# A nanobody against ribosomal protein L29, one mutation at a time

Our target was the 50S ribosomal protein L29 from Desulforamulus: MSLTSEELREAMFRTRLEVFELMYQLRITTDPLERKSIKIRIKTLQRLHYWQIRQLQHLEEQECPLNK

Our starting binder was this nanobody: EVQLVESGGGLVQPGGSLRLSCAASGGTSSDYDIGWFRQAPGKEREFVAAIDVSDGITAYADSVKGRFTISADNSKNTAYLQMNSLKPEDTAVYYCAKFAGLGLQDWGQGTLVTVSS

The site lay on the target's helices, where exposed Phe13, Leu17, Phe20 and Tyr24 ran among charged residues. The binder's CDR1 and CDR2 met the Phe13 end, while CDR3 and the framework gathered around Phe20. We number each chain sequentially, without an antibody scheme.

All the structures and binding outcomes here came from computation, and none was measured.

## p.Leu102Gly

If p.Leu102Gly were engineered into the binder, the prediction was that the target would find it an essentially unchanged partner. Leu102, in CDR3, had rested against the target's Arg16, Val19, Gln46 and His49, and glycine kept no steady contact. The binder's Gln105 also lost its hydrogen bond to the backbone of target Phe20, while its Phe99 reached target Arg16. Apparently, the leucine's contacts were dispensable.

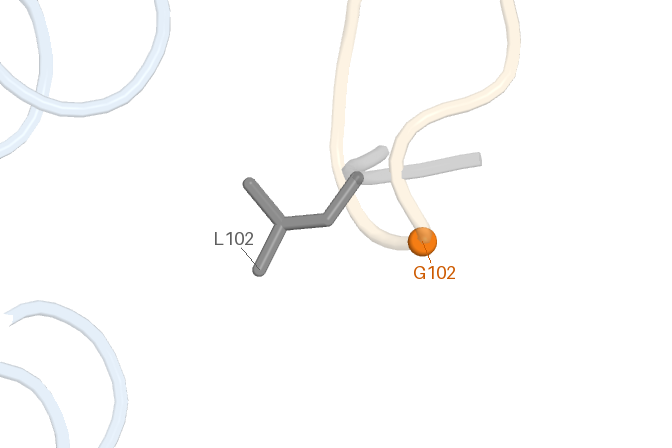
p.Leu102Gly, with the old binder laid onto the new pose and no target residue close enough to draw; close-ups show old side chains in gray, new ones in orange and target residues in blue. Only one of the repeated predictions is pictured each time, with dashes for its possible hydrogen bonds; only those that persist from model to model count as bonds in the text.

## p.Ala97Asp

According to the prediction, the p.Ala97Asp variant bound worse than the best design so far, still our starting nanobody. Ala97, at the base of CDR3, had sat against the target's Phe20. The variant gave no reliable pose, so we can only infer that a carboxylate was unwelcome beside that nonpolar ring.

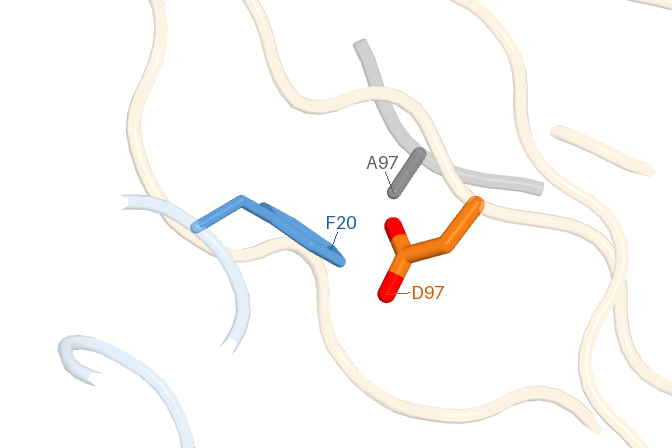
p.Ala97Asp beside target Phe20.

## p.Gly101Ser

p.Gly101Ser likely made the binder neither tighter nor looser, as modelled. This CDR3 glycine had only grazed the target's Arg16, and serine found no lasting partner for its hydroxyl. The binder's Phe99 again reached Arg16, without evident benefit.

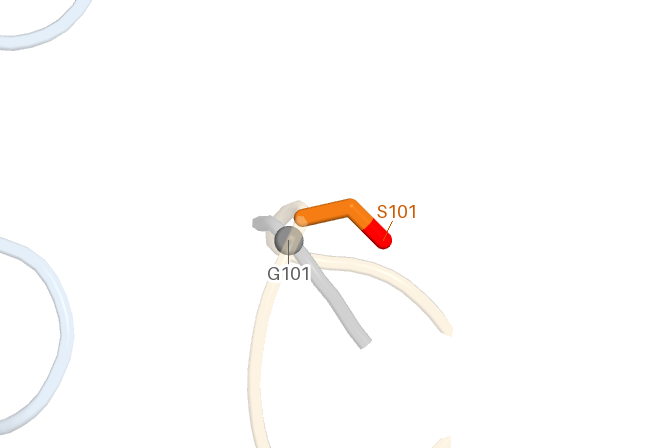
p.Gly101Ser, with no target residue near enough to show.

## p.Gly103Tyr

p.Gly103Tyr probably made little difference to predicted binding. In CDR3, glycine's faint touch on target Met23 became tyrosine's faint touch on target Tyr50. The binder's Leu104 moved against target Phe20, while its Gln105 lost both packing and hydrogen bonding there, so gains and losses may have cancelled.

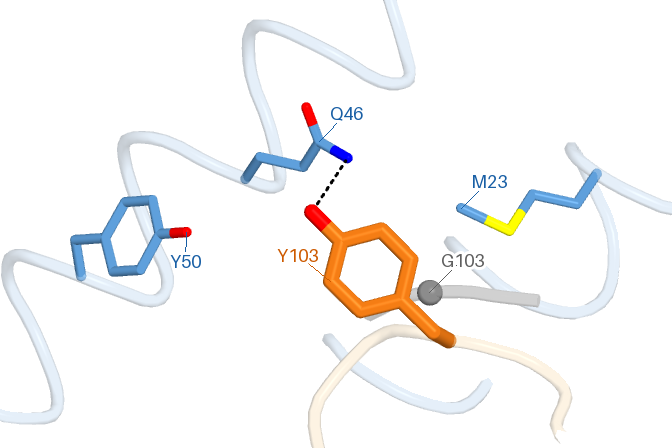
p.Gly103Tyr with target Met23, Gln46 and Tyr50.

## p.Leu102Tyr

With p.Leu102Tyr built in, the target was expected to find the binder much the same partner. Tyrosine gave up leucine's packing and merely brushed the target's Gln46 and Ile53, while binder Phe99 picked up target Arg16. Like the glycine result, this suggested a tolerant position.

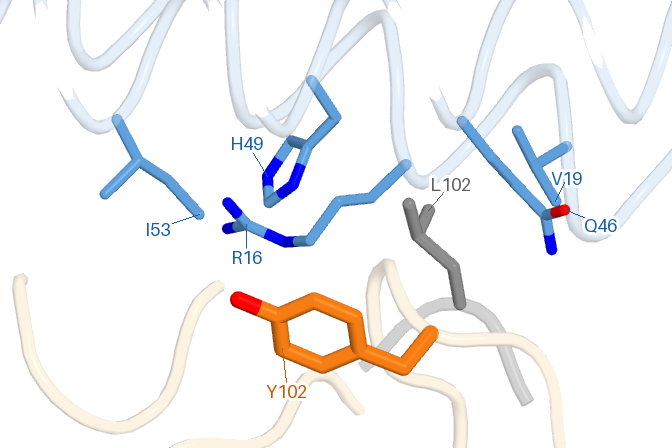
p.Leu102Tyr with target Arg16, Val19, Gln46, His49 and Ile53.

## p.Ile57Ser

The prediction had the p.Ile57Ser variant binding worse than the best design so far. Ile57, in CDR2, had lain across the target's Arg9, Glu10 and Phe13. No trustworthy pose emerged for serine, but a small polar side chain plausibly could not replace isoleucine's hydrophobic cover over the ring and the neighboring carbon chains.

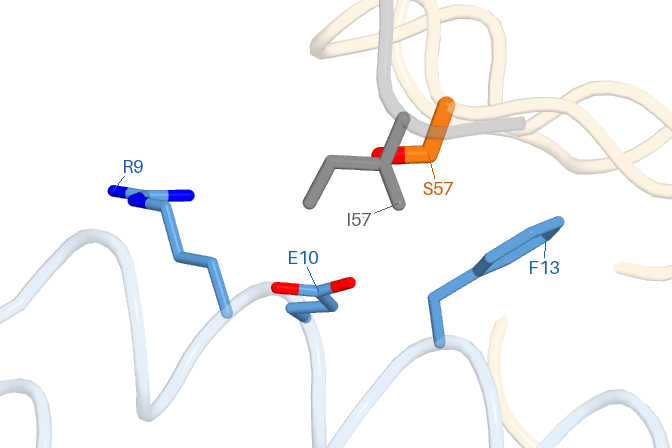
p.Ile57Ser with target Arg9, Glu10 and Phe13.

## p.Thr58Arg

p.Thr58Arg likely left predicted affinity about where it was. Next door in CDR2, Thr58 had skimmed the target's Phe13 and Arg14. Arginine skimmed only Phe13 and formed no salt bridge. Binder Phe99 met target Arg16 once more, and we stayed with the starting design.

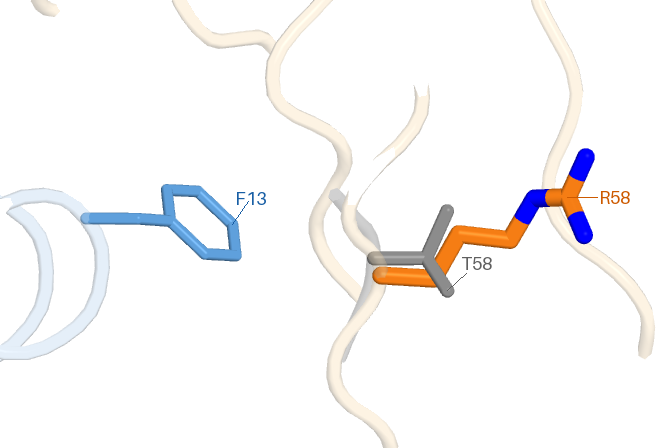
p.Thr58Arg near target Phe13.

## p.Gln105Gly

p.Gln105Gly probably improved binding, the calculation said. That may surprise you, because this CDR3 glutamine had leaned on the target's Phe20, Met23 and Tyr24, with hydrogen bonds to Arg27 and the Phe20 backbone. Glycine hardly reached Phe20.

Meanwhile, binder Leu104 settled onto target Met23, and binder Phe99 onto target Arg16. We had seen the latter in neutral candidates, so it was an unlikely explanation alone. Perhaps glycine let the loop seat its hydrophobic residues better. This became the best design so far.

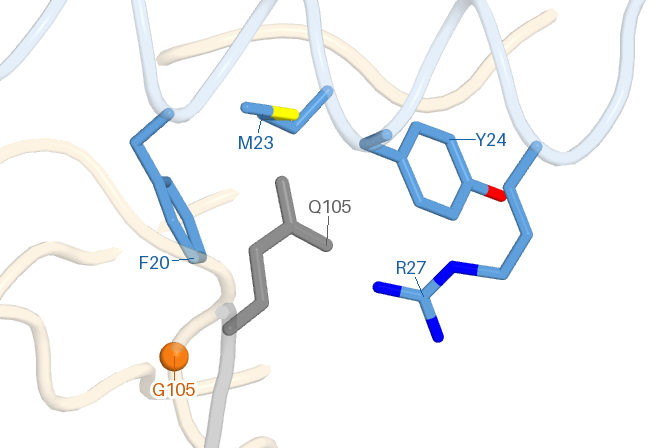
p.Gln105Gly with target Phe20, Met23, Tyr24 and Arg27.

## p.Phe99Met

If p.Phe99Met were added to that design, the target was predicted to find it a far looser partner. Phe99, in CDR3, had pressed against the target's Arg16, Leu17 and Phe20. Methionine kept Leu17 and Phe20 but not Arg16, and binder Leu104 came off target Met23. A flexible chain may have been a poor substitute for a broad, rigid ring.

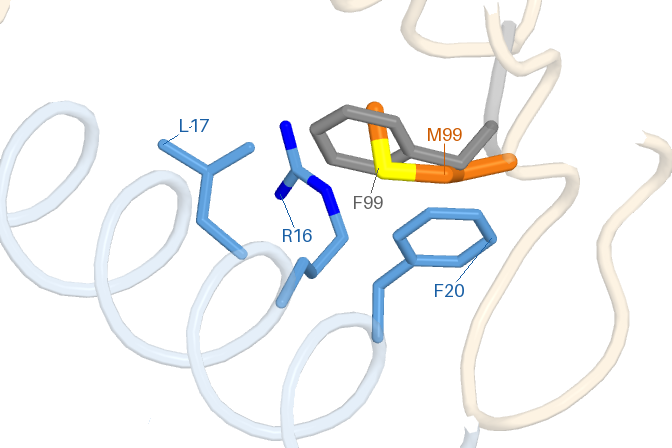
p.Phe99Met with target Arg16, Leu17 and Phe20.

## p.Phe99Trp

According to the prediction, the p.Phe99Trp variant bound better than the best design so far. Tryptophan held the target's Leu17 and Phe20 and let go of Arg16, just as methionine had, so the contact partners could not explain the difference. The larger aromatic face plausibly covered this patch better. Elsewhere, binder Ala59 gained target Phe13, and binder Ala50 lost target Leu17. We carried Trp99 forward with Gly105.

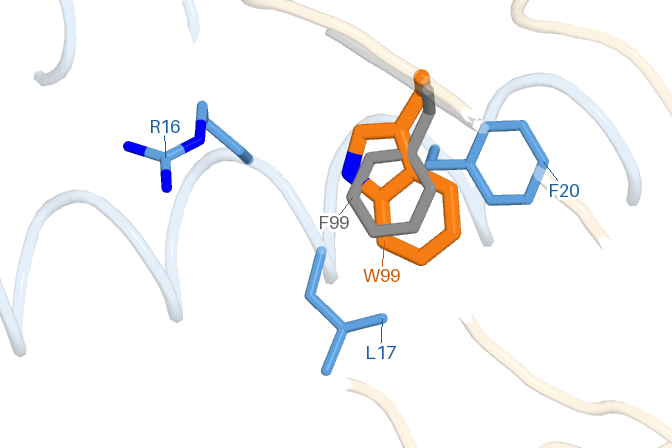
p.Phe99Trp with target Arg16, Leu17 and Phe20.

## p.Thr58Trp

p.Thr58Trp likely made the modelled binder no tighter and no looser. Like arginine before it, tryptophan only glanced off target Phe13, suggesting that this side chain had little access to the site. A salt bridge appeared between binder Asp55 and target Arg9, with no apparent gain.

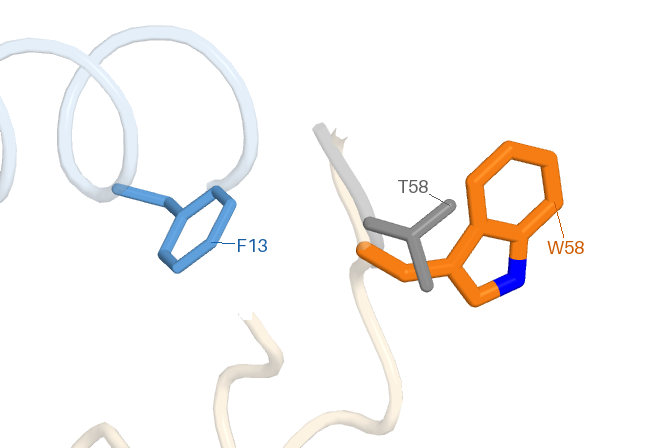
p.Thr58Trp near target Phe13.

## p.Ala97Glu

p.Ala97Glu probably impaired binding severely, by the computed estimate. Glutamate still lay against target Phe20, as alanine had, but the binder's framework Trp107 lost its hold on that ring. Burying a charge is costly, and the longer side chain may also have crowded its neighbors.

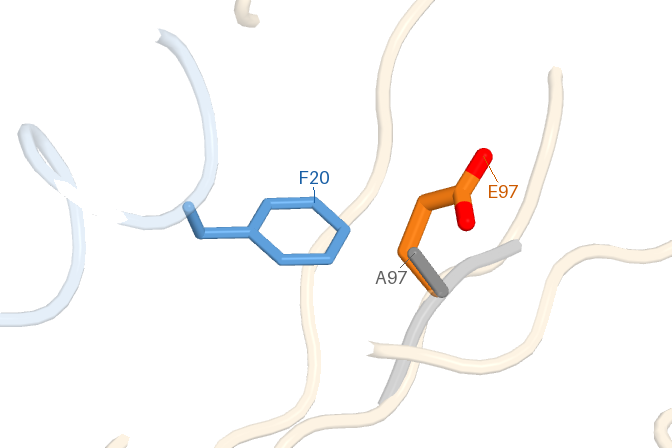
p.Ala97Glu beside target Phe20.

## p.Leu102Val

Given p.Leu102Val, the target was expected to find the binder an equivalent partner. Valine preserved leucine's contacts with the target's Arg16, Val19, Gln46 and His49, and its backbone added a hydrogen bond to Gln46. Binder Asp55 paired with target Arg9, and binder Trp99 reached target Arg16. Even so, the richer interface earned this candidate no promotion.

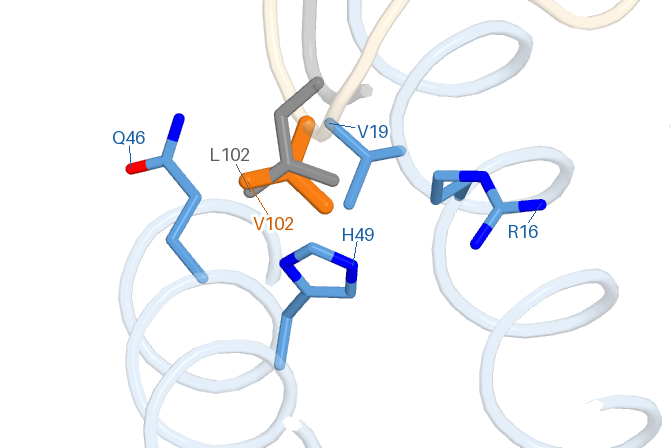
p.Leu102Val with target Arg16, Val19, Gln46 and His49.

## p.Leu104Asn

By prediction, the p.Leu104Asn variant bound about as well as the best design so far. This CDR3 leucine had nestled against target Met23, which the polar asparagine scarcely touched. That cautions us against crediting the Met23 contact for the earlier gain from Gly105.

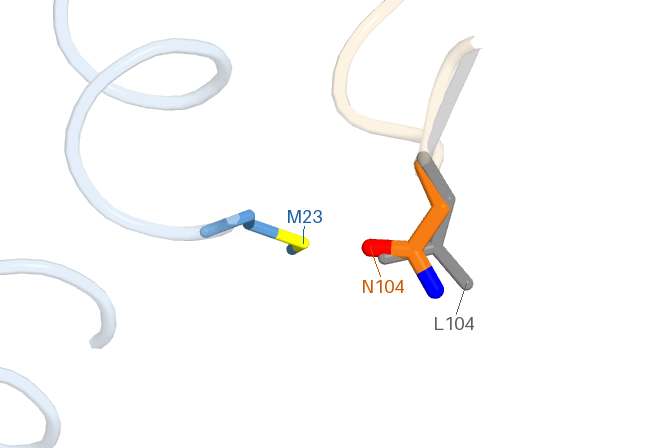
p.Leu104Asn near target Met23.

## p.Ala97Trp

p.Ala97Trp likely made the binder far looser, as modelled. Tryptophan contacted target Phe20 just as alanine had, so the contacts alone did not explain the drop. Since an uncharged ring had now fared badly alongside aspartate and glutamate, limited room was the simplest inference.

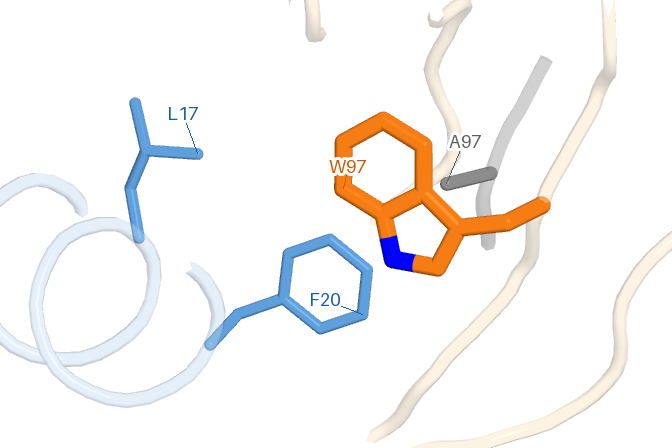
p.Ala97Trp with target Leu17 and Phe20.

## p.Ile51Leu

p.Ile51Leu probably had no real effect on computed binding. At this CDR2 position, both isomers made only marginal contact with target Phe13, and the hydrophobic character was preserved. Binder Ala50 regained target Leu17, but we kept isoleucine.

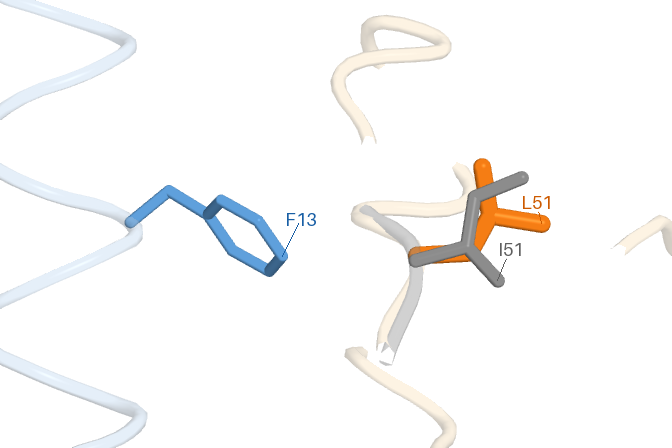
p.Ile51Leu near target Phe13.

## p.Ile51Pro

If p.Ile51Pro were introduced instead, the target was predicted to find the binder a much looser partner. Isoleucine had offered target Phe13 very little, and the proline variant could not be placed with confidence. Proline restricts the backbone and lacks an amide hydrogen, so it may have distorted the strand supporting the binder's Ala50 and Asp52.

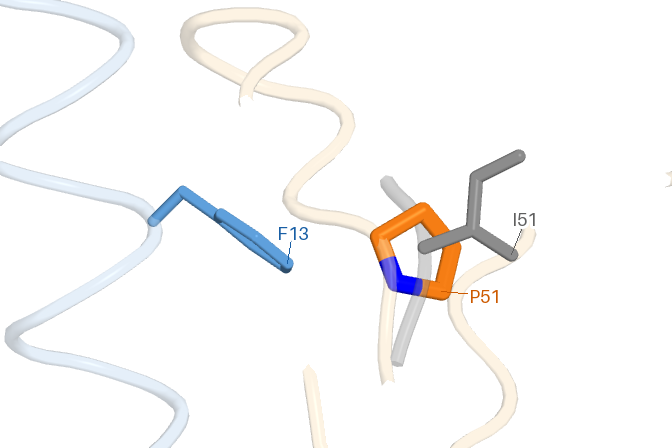
p.Ile51Pro near target Phe13, with the variant laid onto the earlier design's pose.

## p.Ile34Met

According to the prediction, the p.Ile34Met variant bound much like the best design so far. Neither residue at this CDR1 position kept steady contact with the target. This position usually faces a nanobody's core, which presumably accepted one hydrophobic side chain for another.

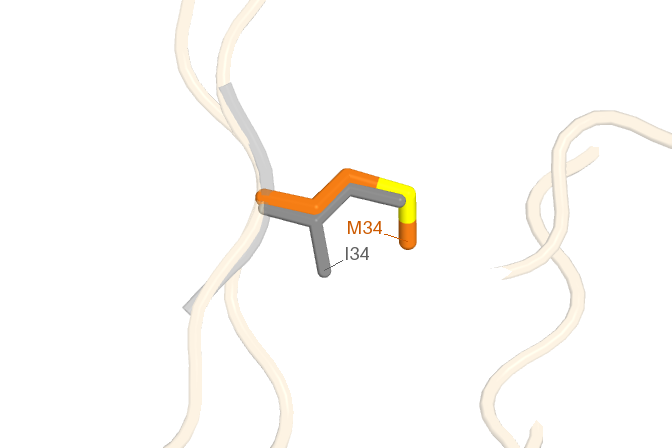
p.Ile34Met, with no target residue within drawing range.

## p.Asp55Arg

p.Asp55Arg likely made the binder tighter than the best design so far, the calculation indicated. Asp55, in CDR2, had been in only fleeting contact with target Arg9. Arginine lay against it, bringing like charges close together, and binder Ala50 regained target Leu17, as it had in the neutral p.Ile51Leu.

Charge alone would have argued for the opposite result. Arginines can, however, stack their flat guanidinium groups and share nonpolar surface, which may have outweighed the repulsion. We kept this mutation.

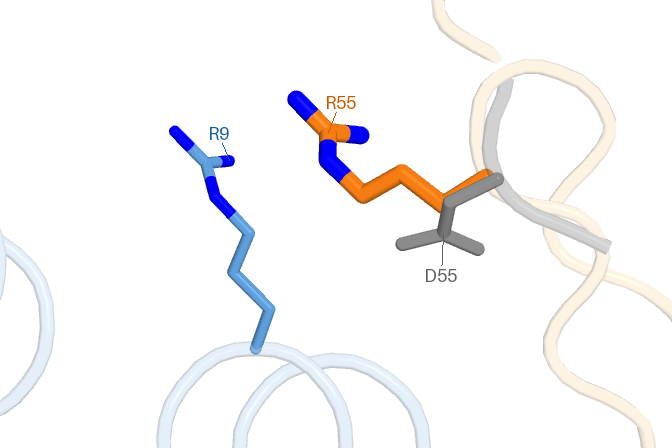
p.Asp55Arg beside target Arg9.

## What this target wants from a binder

The best design overall combined p.Gln105Gly, p.Phe99Trp and p.Asp55Arg. It was predicted to bind far better than the starting nanobody, with a confidently modelled interface.

Here is its sequence: EVQLVESGGGLVQPGGSLRLSCAASGGTSSDYDIGWFRQAPGKEREFVAAIDVSRGITAYADSVKGRFTISADNSKNTAYLQMNSLKPEDTAVYYCAKWAGLGLGDWGQGTLVTVSS

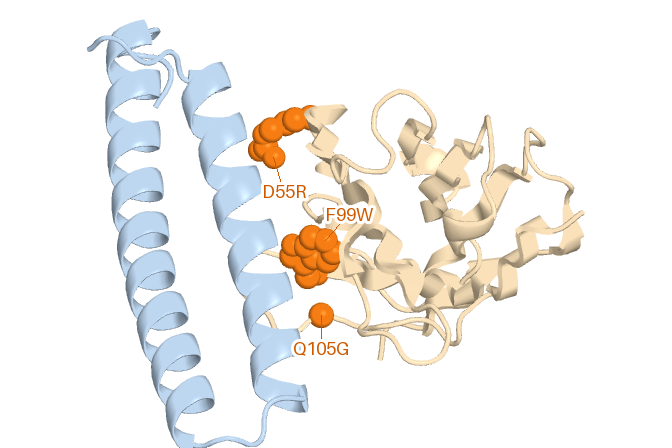
The whole final complex, with the target pale blue, the binder pale orange and side chains that differ from the start as orange spheres.

So what did the predictions favor? Chiefly, close nonpolar cover for the target's Phe13, Leu17 and Phe20. They favored a large aromatic at binder position 99, tryptophan over phenylalanine, beside a small alanine at 97. Near target Phe13, they favored hydrophobic isoleucine at binder position 57. At the edges, they preferred glycine to glutamine at 105, and arginine to aspartate at 55.

Other contacts persisted, though we never tested them by mutation. The binder's Asp33 and Asp52 formed salt bridges with target Arg16, and its framework Phe37, Arg45, Phe47 and Trp107 together covered the target's Leu17, Phe20, Glu21 and Tyr24.

The predictions disfavored acidic or bulky residues at binder position 97, methionine at 99, serine at 57 and proline at 51. They were largely indifferent to the mutations tried at 34, 58 and 101 through 104. Extra hydrogen bonds or salt bridges did not by themselves improve predicted binding; what the predictions seemed to reward was fit around the target's exposed hydrophobic stripe.